# Editing an antibody Fv against a bacterial DUF1330 domain-containing protein

Target sequence: MNGIELDPKRVLVAESQVPSGKPVTMINLVQFNDHAQYGDTFEKPCSGMEAYLQRYAPIFNEVAALEQIEGIEIVYLGNVASTILGTIDPIWDAVALVRYPTFKAFRKIIESPLYRERAEKHRKAALKAWEFIATYQP

Starting Fv, numbered sequentially along each chain: VH: DVQLQESGPSLVKPSQTLSLTCSVTGDSISNGAWSWIRKFPGNRLEYMGYVFPTGVTVYNPSLKSRISITRDTSKNQYYLDLNSVTTEDTATYYCANYNLEYWGQGTLVTVSA VL: DIVLTQSPATLSVTPGNSVSLSCRASQSIFLFLHWYQQKSHESPRLLIKYAKTLESGIPSRFSGSGSGTDFTLSINSVETEDFGMYFCQQTVILHWTFGGGTKLEIK

Predicted structure:
């Protein structure tokens, strides 16, 4: 398995650890596969980055619109130039800070049948590694 | 492969509703997301909005009070309605798929008394 | 809104020479930048998606580079069929916008 699956129990624990009804900012550290890892599903070959940007992201946007989630903001996007201190594996490619209006809004997206059936496979195929951290402003 | 064609009136009076049809061949509109774009005199392009496979829509905030994008999957068509037009809505209107790989030929709509 | 600034507004070139067209974003858009060509009396045509990925059927003399805020479309050995307008577009999750365009014309 090339991506890290979201554990529903850990998601619920994370929700209990953030202020209810207030914005949360998700820190995403990602490393892309060179080639998207679809296994035996006969998806057209592409790079991991192509799978993420061209296949996963549109479906994520559709789910957000379907669930009527407004106020999702990209606070920061960056290419990783160097890891000055930390682990030597994974070697991260990019950082995205994405703010959701509430943790519940994030849950509505990832728990959507459309997300689970159509989006999640592309994320798993695209990513070699993923660190996903919930934060809030005190 | 995929072909898109706009149709509708070329002249609309101020305060009326501009209504356009995009006919799609070579793919089912249920399988992807579809969009409307316009190009003003002076070469400025504006993304107007799109409709997803589930029928949910996303609109440019500047148009949100006036725009409606709908579809008829049985006819493989989707539609643009722009209410309360002014001369500033004079533009060439394009339909296209979500990631703008396939475009219609464009239709010039003039808003004039 | 994210503003995309294209420069130069007009670029004159003799066929056979190479050119570079600039698109600069008002804030980081990572790789969410796409390039289009529009010739006179034609619809726009997608050339490059996600800053660097060449669209199927586009000649290899076209290439894209950059990330973050500064992006470049390069045309190696311009051909007479390449003259026209070039637009960049960003597709960040919030609001999609286009640049003002660069006109590529024969010198």
């Amino acid at each position: 398995m090339n991506g890290i699956e979201l554990d529903p129990k850990r998601v619920l624990v994370a929700e209990s650890q953030v202020p209810s009804g207030k914005p949360v900012t998700m820190i995403n550290l990602v490393q892309f596969n060179d080639h998207a890892q679809y296994g035996d599903t006969f998806e057209k070959p592409c790079s991991g980055m192509e799978a993420y940007l061209q296949r996963y992201a549109p479906i994520f946007n559709e789910v957000a619109a379907l669930e009527q989630i407004e106020g999702i903001e990209i606070v920061y996007l960056g290419n990783v130039a160097s890891t000055i201190l930390g682990t030597i594996d994974p070697i991260w490619d990019a950082v995205a800070l994405v703010r959701y209006p509430t943790f519940k809004a994030f849950r509505k997206i990832i728990e959507s049948p459309l997300y689970r059936e159509r989006a999640e496979k592309h994320r798993k195929a695209a990513l070699k590694a993923w660190e996903f951290i919930a934060t809030y402003q005190p | 492969d995929v072909q898109l064609q706009e149709s509708g009136p070329s002249l609309v009076k101020p305060s009326q509703t501009l209504s356009l049809t995009c006919s799609v061949t070579g793919d089912s509109i249920s399988n992807g997301a579809w969009s409307w774009i316009r190009k003003f005199p002076g070469n400025r392009l504006e993304y107007m909005g799109y409709v997803f496979p589930t029928g949910v829509t996303v609109y440019n905030p500047s148009l949100k009070s006036r725009i409606s994008i709908t579809r008829d999957t049985s006819k493989n068509q989707y539609y643009l309605d722009l209410n309360s037009v002014t001369t500033e809505d004079t533009a060439t209107y394009y339909c296209a798929n979500y990631n703008l790989e396939y475009w219609g030929q464009g239709t010039l709509v003039t808003v004039s008394a | 809104d994210i503003v995309l600034t294209q420069s130069p507004a007009t670029l004159s070139v003799t066929p056979g020479n190479s050119v570079s067209l600039s698109c600069r974003a008002s804030q980081s858009i990572f790789l969410f930048l796409h390039w289009y060509q529009q010739k006179s009396h034609e619809s726009p045509r997608l050339l490059i998606k996600y800053a660097k990925t060449l669209e199927s059927g586009i000649p290899s003399r076209f290439s894209g580079s950059g990330s973050g805020t500064d992006f470049t479309l390069s045309i190696n050995s311009v051909e007479t069929e390449d003259f026209g307008m070039y637009f960049c577009q960003q597709t960040v999750i919030l609001h999609w916008t286009f640049g003002g365009g660069t006109k590529l014309e024969i010198k």

All structures and effects on binding described here were computed by a predictive model, and none was measured.

## Candidate 1

Heavy-chain Val56Ile was paired with light-chain Leu31Phe. In the starting design, Val56 of CDR-H2 lay against target Ala65 and Leu66, and Leu31 of CDR-L1 touched target Met49. Predicted affinity was higher, and this candidate became the parent.

Ile56 kept the same partners, while Phe31 met target Leu53 and Leu77. The pose shifted, bringing light-chain Phe30 onto target Ile74 and Tyr76, and light-chain Phe32 onto Ile74. Losses included a salt bridge to target Glu70 and a hydrogen bond to the backbone of target Leu77. Broader hydrophobic packing probably outweighed them, though neither edit could be credited alone.

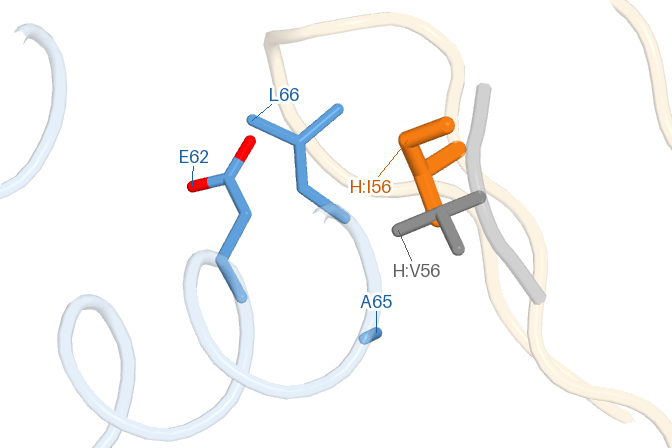
Heavy-chain Val56Ile, with the old side chain in gray, the new one in orange, and target Glu62, Ala65 and Leu66 in blue. Dashes in these pictures mark polar contacts in a single prediction; the discussion ignores those that don't recur across predictions.

## Candidate 2

Heavy-chain Phe52Thr came with light-chain Phe30Leu. Phe52 had rested on the target helix at Asn61 and Glu62, and Phe30 along the target strand from Ile74 to Leu77. The pair was predicted to diminish binding greatly, so the parent stayed.

The Fv could not be placed reliably on the target. Removing aromatic rings from two separate patches may have left too little to anchor it.

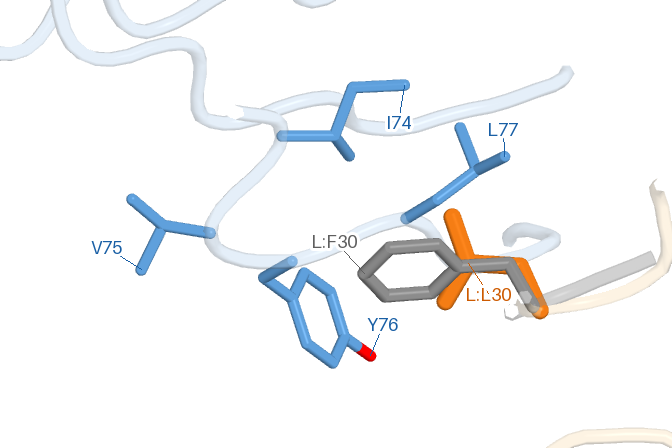
Light-chain Phe30Leu, overlaid on the parent's pose, with target Ile74, Val75, Tyr76 and Leu77.

## Candidate 3

Heavy-chain Thr54Met replaced a residue that hydrogen-bonded to target Glu62 through both backbone and side chain, and also touched target Leu114. Predicted affinity was lower, and the edit was dropped.

Methionine kept the backbone bond and the Leu114 contact, but lost the side-chain bond and the packing against Glu62. Threonine's hydroxyl, a good partner for a carboxylate, was probably what it lacked.

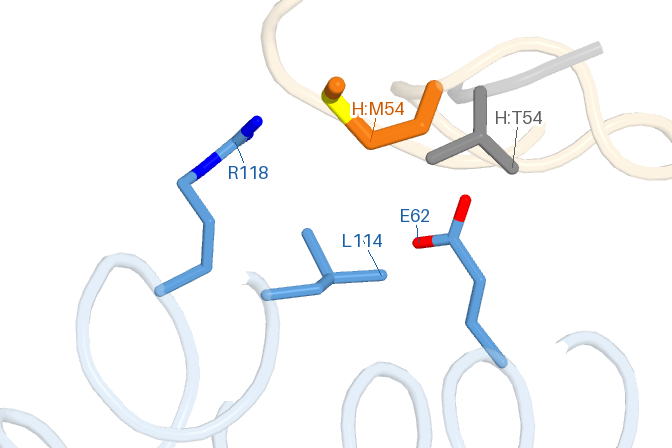
Heavy-chain Thr54Met beside target Glu62, Leu114 and Arg118.

## Candidate 4

Heavy-chain Phe52His changed the ring lying against target Asn61 and Glu62. Predicted affinity was far lower than the parent's.

No trustworthy pose emerged. Histidine is aromatic but smaller and more polar than phenylalanine, so it may have covered this stretch of helix poorly.

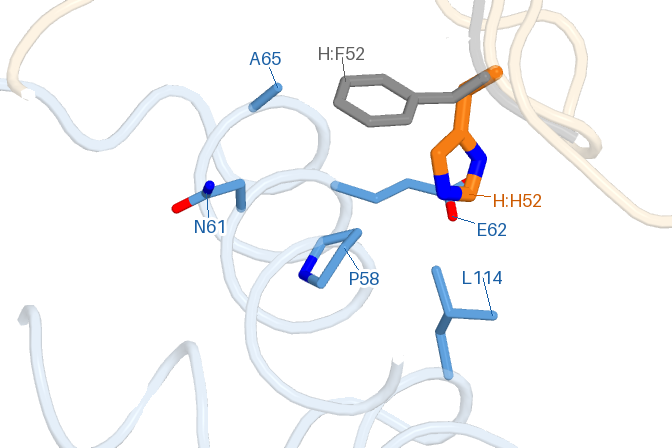
Heavy-chain Phe52His, overlaid on the parent's pose, with target Pro58, Asn61, Glu62, Ala65 and Leu114.

## Candidate 5

Heavy-chain Pro53Tyr altered the neighboring proline, which contacted target Glu62. This was predicted to diminish binding sharply, and proline was retained.

The modelled complex was too uncertain to reveal new contacts. Proline restricts the backbone, and it may have held CDR-H2 in a shape that presented the residues on either side to the target.

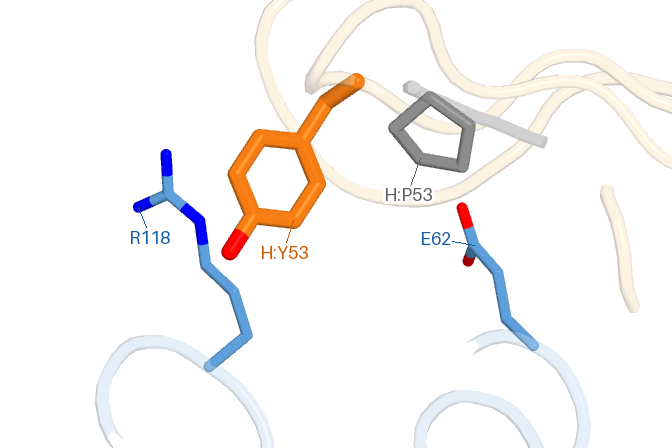
Heavy-chain Pro53Tyr near target Glu62 and Arg118.

## Candidate 6

Heavy-chain Phe52Tyr added a hydroxyl to the ring that touched target Asn61 and Glu62. The edit was predicted to boost binding and was carried into the new parent.

Tyr52 packed against Glu62 but no longer against Asn61, and elsewhere light-chain Lys49 gained a salt bridge to target Glu50. No hydrogen bond from the new hydroxyl to the target appeared, so the local contacts did not explain the gain. A small adjustment in how the Fv sat may have contributed.

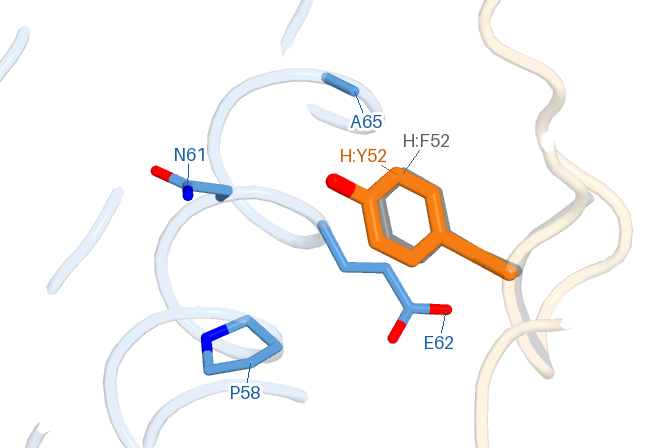
Heavy-chain Phe52Tyr among target Pro58, Asn61, Glu62 and Ala65.

## Candidate 7

Heavy-chain Tyr52Phe was combined with light-chain Phe31Met. In the parent, Tyr52 touched target Glu62, and Phe31 touched target Met49 and Leu77. Predicted affinity was much lower, and neither edit was kept.

Phe52 regained target Asn61, while Met31 held only Leu77. Extra packing by heavy-chain Pro53 and light-chain Lys49 did not compensate. Undoing the tyrosine probably explained part of the drop, and a flexible methionine may have filled the hydrophobic patch less well than a ring.

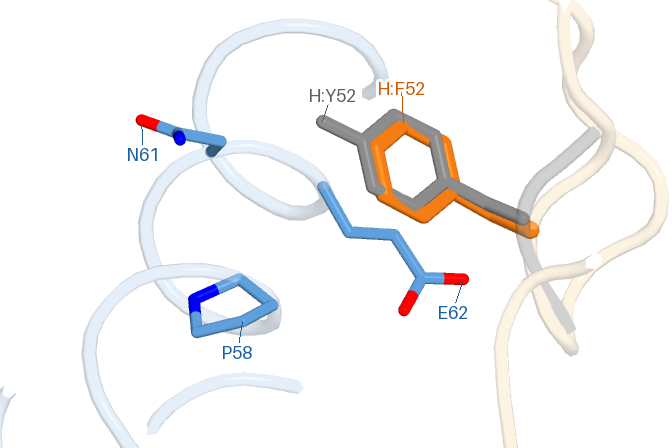
Heavy-chain Tyr52Phe with target Pro58, Asn61 and Glu62.

## Candidate 8

Heavy-chain Pro53Gly removed a side chain that by now only grazed target Glu62. The result was a far lower predicted affinity, leaving the parent in place.

There was no dependable pose to inspect. So slight a contact could hardly account for the loss, which suggested that flexible glycine failed to preserve a loop shape set by proline.

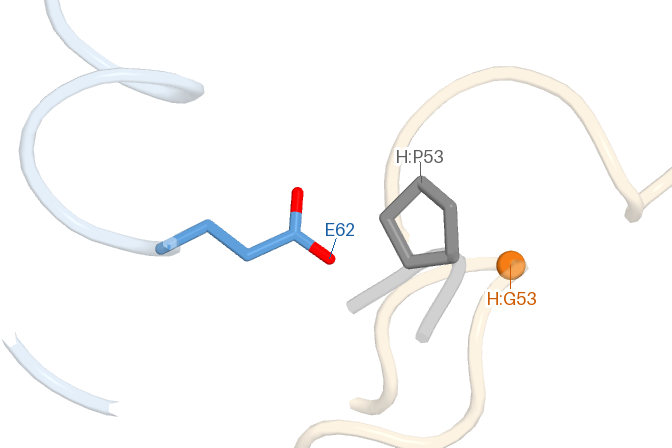
Heavy-chain Pro53Gly, overlaid on the parent's pose, beside target Glu62.

## Candidate 9

Heavy-chain Asn99Phe arrived with light-chain Tyr50Phe. Asn99 of CDR-H3 had scarcely reached target Gln54, while Tyr50 of CDR-L2 lay against target Leu53 and Gln54. Together the edits were predicted to boost binding, and both entered the parent.

Phe99 packed against target Gln54 and Pro58, and Phe50 kept the tyrosine's partners. The salt bridge from light-chain Lys49 to target Glu50 disappeared. The added coverage of the helix by Phe99 was a plausible reason for the gain, but the two edits were never tested separately.

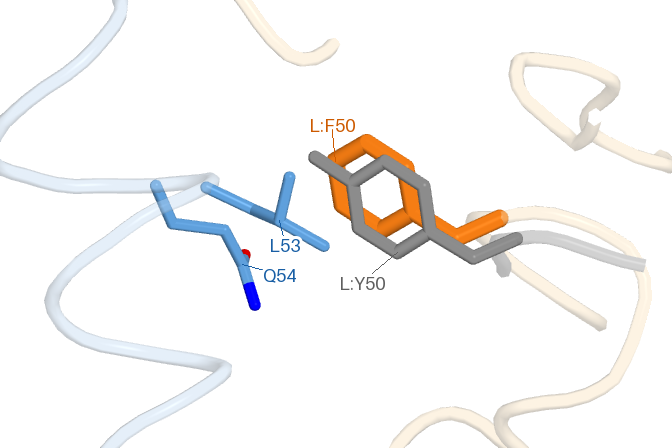
Light-chain Tyr50Phe next to target Leu53 and Gln54.

## Candidate 10

Heavy-chain Tyr52Leu put a branched aliphatic side chain in place of the ring on target Glu62. Predicted affinity was far lower, so tyrosine stayed.

The binding pose was left unresolved. Taken with the histidine result, this suggested that the site favored a broad, six-membered aromatic ring, and that hydrophobicity alone was insufficient.

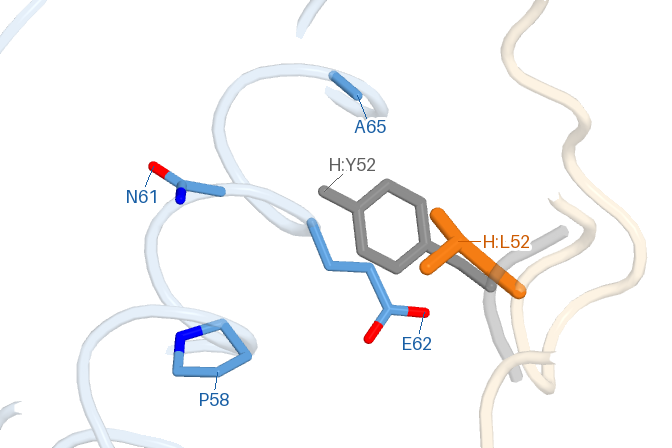
Heavy-chain Tyr52Leu, overlaid on the parent's pose, with target Pro58, Asn61, Glu62 and Ala65.

## Candidate 11

Heavy-chain Tyr52Phe was joined by light-chain Phe30Leu. Tyr52 had contacted target Glu62, and Phe30 had spanned target Ile74, Tyr76 and Leu77. The combination was predicted to diminish binding severely and was discarded.

Phe52 touched target Asn61 and Glu62. Leu30 kept Leu77 but exchanged Ile74 and Tyr76 for target Gly78 and Asn79. Leaving those hydrophobic strand residues probably added to the cost of reverting the tyrosine.

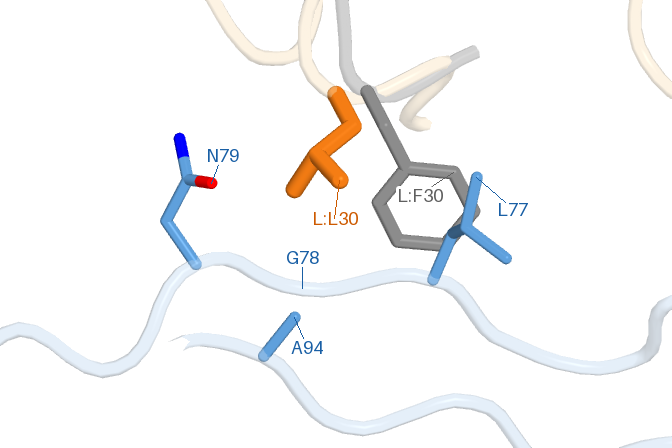
Light-chain Phe30Leu, with the parent overlaid on the new pose, near target Leu77, Gly78, Asn79 and Ala94.

## Candidate 12

Heavy-chain Tyr52Phe was next paired with light-chain Phe32Val. Tyr52 had sat on target Glu62, and Phe32 on target Ile74 and Leu77. Predicted affinity came out much lower, and the parent was kept.

Phe52 again picked up target Asn61. Val32 lost Ile74 and only brushed Leu77, while light-chain Phe31 lost target Leu53. Valine was probably too short to reach across the strand, although its effect could not be separated from that of the heavy-chain edit.

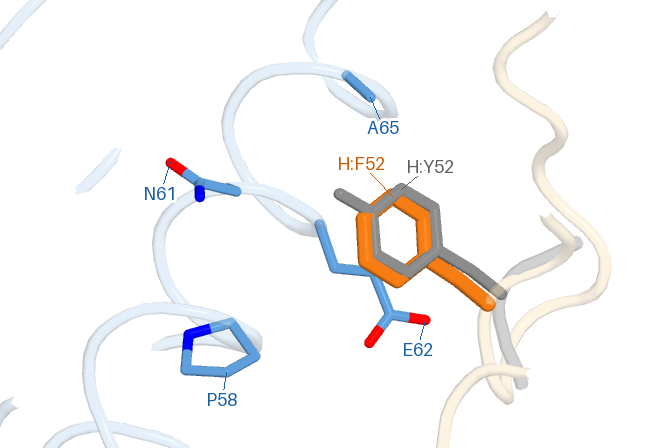
Heavy-chain Tyr52Phe beside target Pro58, Asn61, Glu62 and Ala65.

## Candidate 13

Heavy-chain Pro53Arg introduced a positive charge where proline lightly touched target Glu62. It was predicted to diminish binding greatly and was not carried forward.

No reliable placement was found, despite the nearby acidic residue. With aromatic, tiny and charged replacements all faring badly, proline's backbone constraint was the likeliest common explanation.

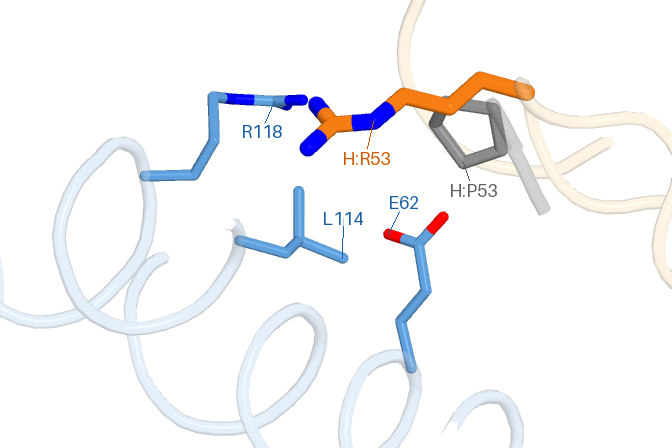
Heavy-chain Pro53Arg, overlaid on the parent's pose, with target Glu62, Leu114 and Arg118.

## Candidate 14

Heavy-chain Thr54Arg replaced the threonine that made two hydrogen bonds to target Glu62. Predicted affinity was far lower, and the parent remained.

The pose was too doubtful for contacts to be assigned. Arginine can pair with glutamate but, like methionine, it was probably a poor substitute for a short side chain holding a hydroxyl close to the backbone.

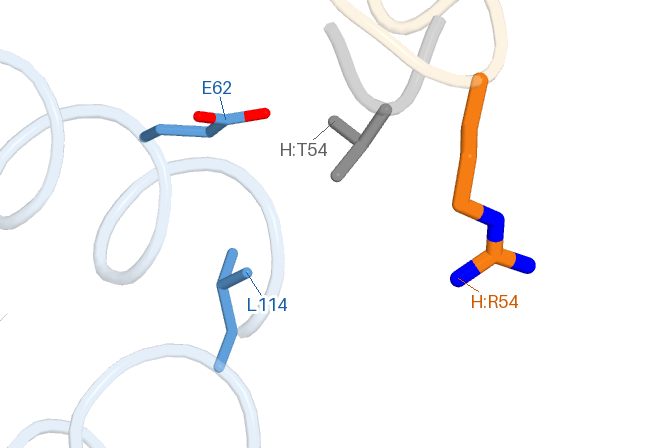
Heavy-chain Thr54Arg, overlaid on the parent's pose, near target Glu62 and Leu114.

## The final design

Candidate 9 was the best overall, with a confidently modelled interface and a far higher predicted affinity than the starting design. It carried heavy-chain Phe52Tyr, Val56Ile and Asn99Phe, and light-chain Leu31Phe and Tyr50Phe.

Final sequence: VH: DVQLQESGPSLVKPSQTLSLTCSVTGDSISNGAWSWIRKFPGNRLEYMGYVYPTGITVYNPSLKSRISITRDTSKNQYYLDLNSVTTEDTATYYCANYFLEYWGQGTLVTVSA VL: DIVLTQSPATLSVTPGNSVSLSCRASQSIFFFLHWYQQKSHESPRLLIKFAKTLESGIPSRFSGSGSGTDFTLSINSVETEDFGMYFCQQTVILHWTFGGGTKLEIK

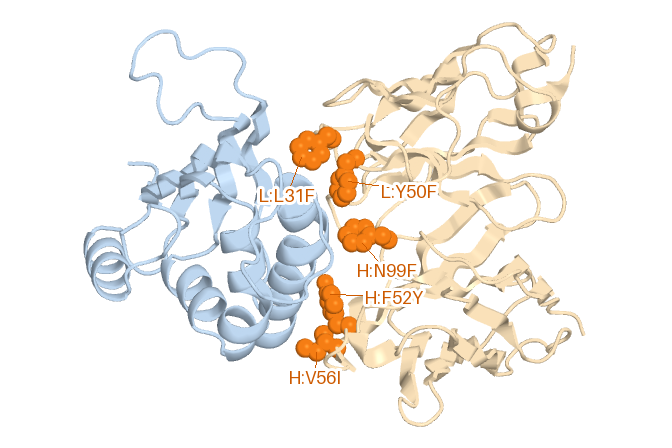
The final complex, with the target in pale blue, the binder in pale orange, and side chains that differ from the start as orange spheres.

## What the predictions favored

Around target Glu62, the predictions favored a six-membered aromatic ring at heavy-chain position 52, preferably tyrosine, followed by Pro53 and a hydrogen-bonding Thr54. Heavy-chain Ile56 covered target Ala65 and Leu66, while heavy-chain Tyr98 and Phe99 laid rings on target Pro58.

Light-chain Phe30, Phe31 and Phe32 supplied large hydrophobic faces for target Leu53, Ile74, Tyr76 and Leu77. Light-chain Phe50 packed against target Leu53 and Gln54, and light-chain Lys49 hydrogen-bonded to that glutamine. Salt bridges appeared dispensable when packing grew elsewhere.

The predictions argued against replacing heavy-chain Pro53, putting long side chains in place of heavy-chain Thr54, or using histidine or leucine at heavy-chain position 52. They also disfavored trading the CDR-L1 rings for nonaromatic side chains, though that evidence came only from paired edits.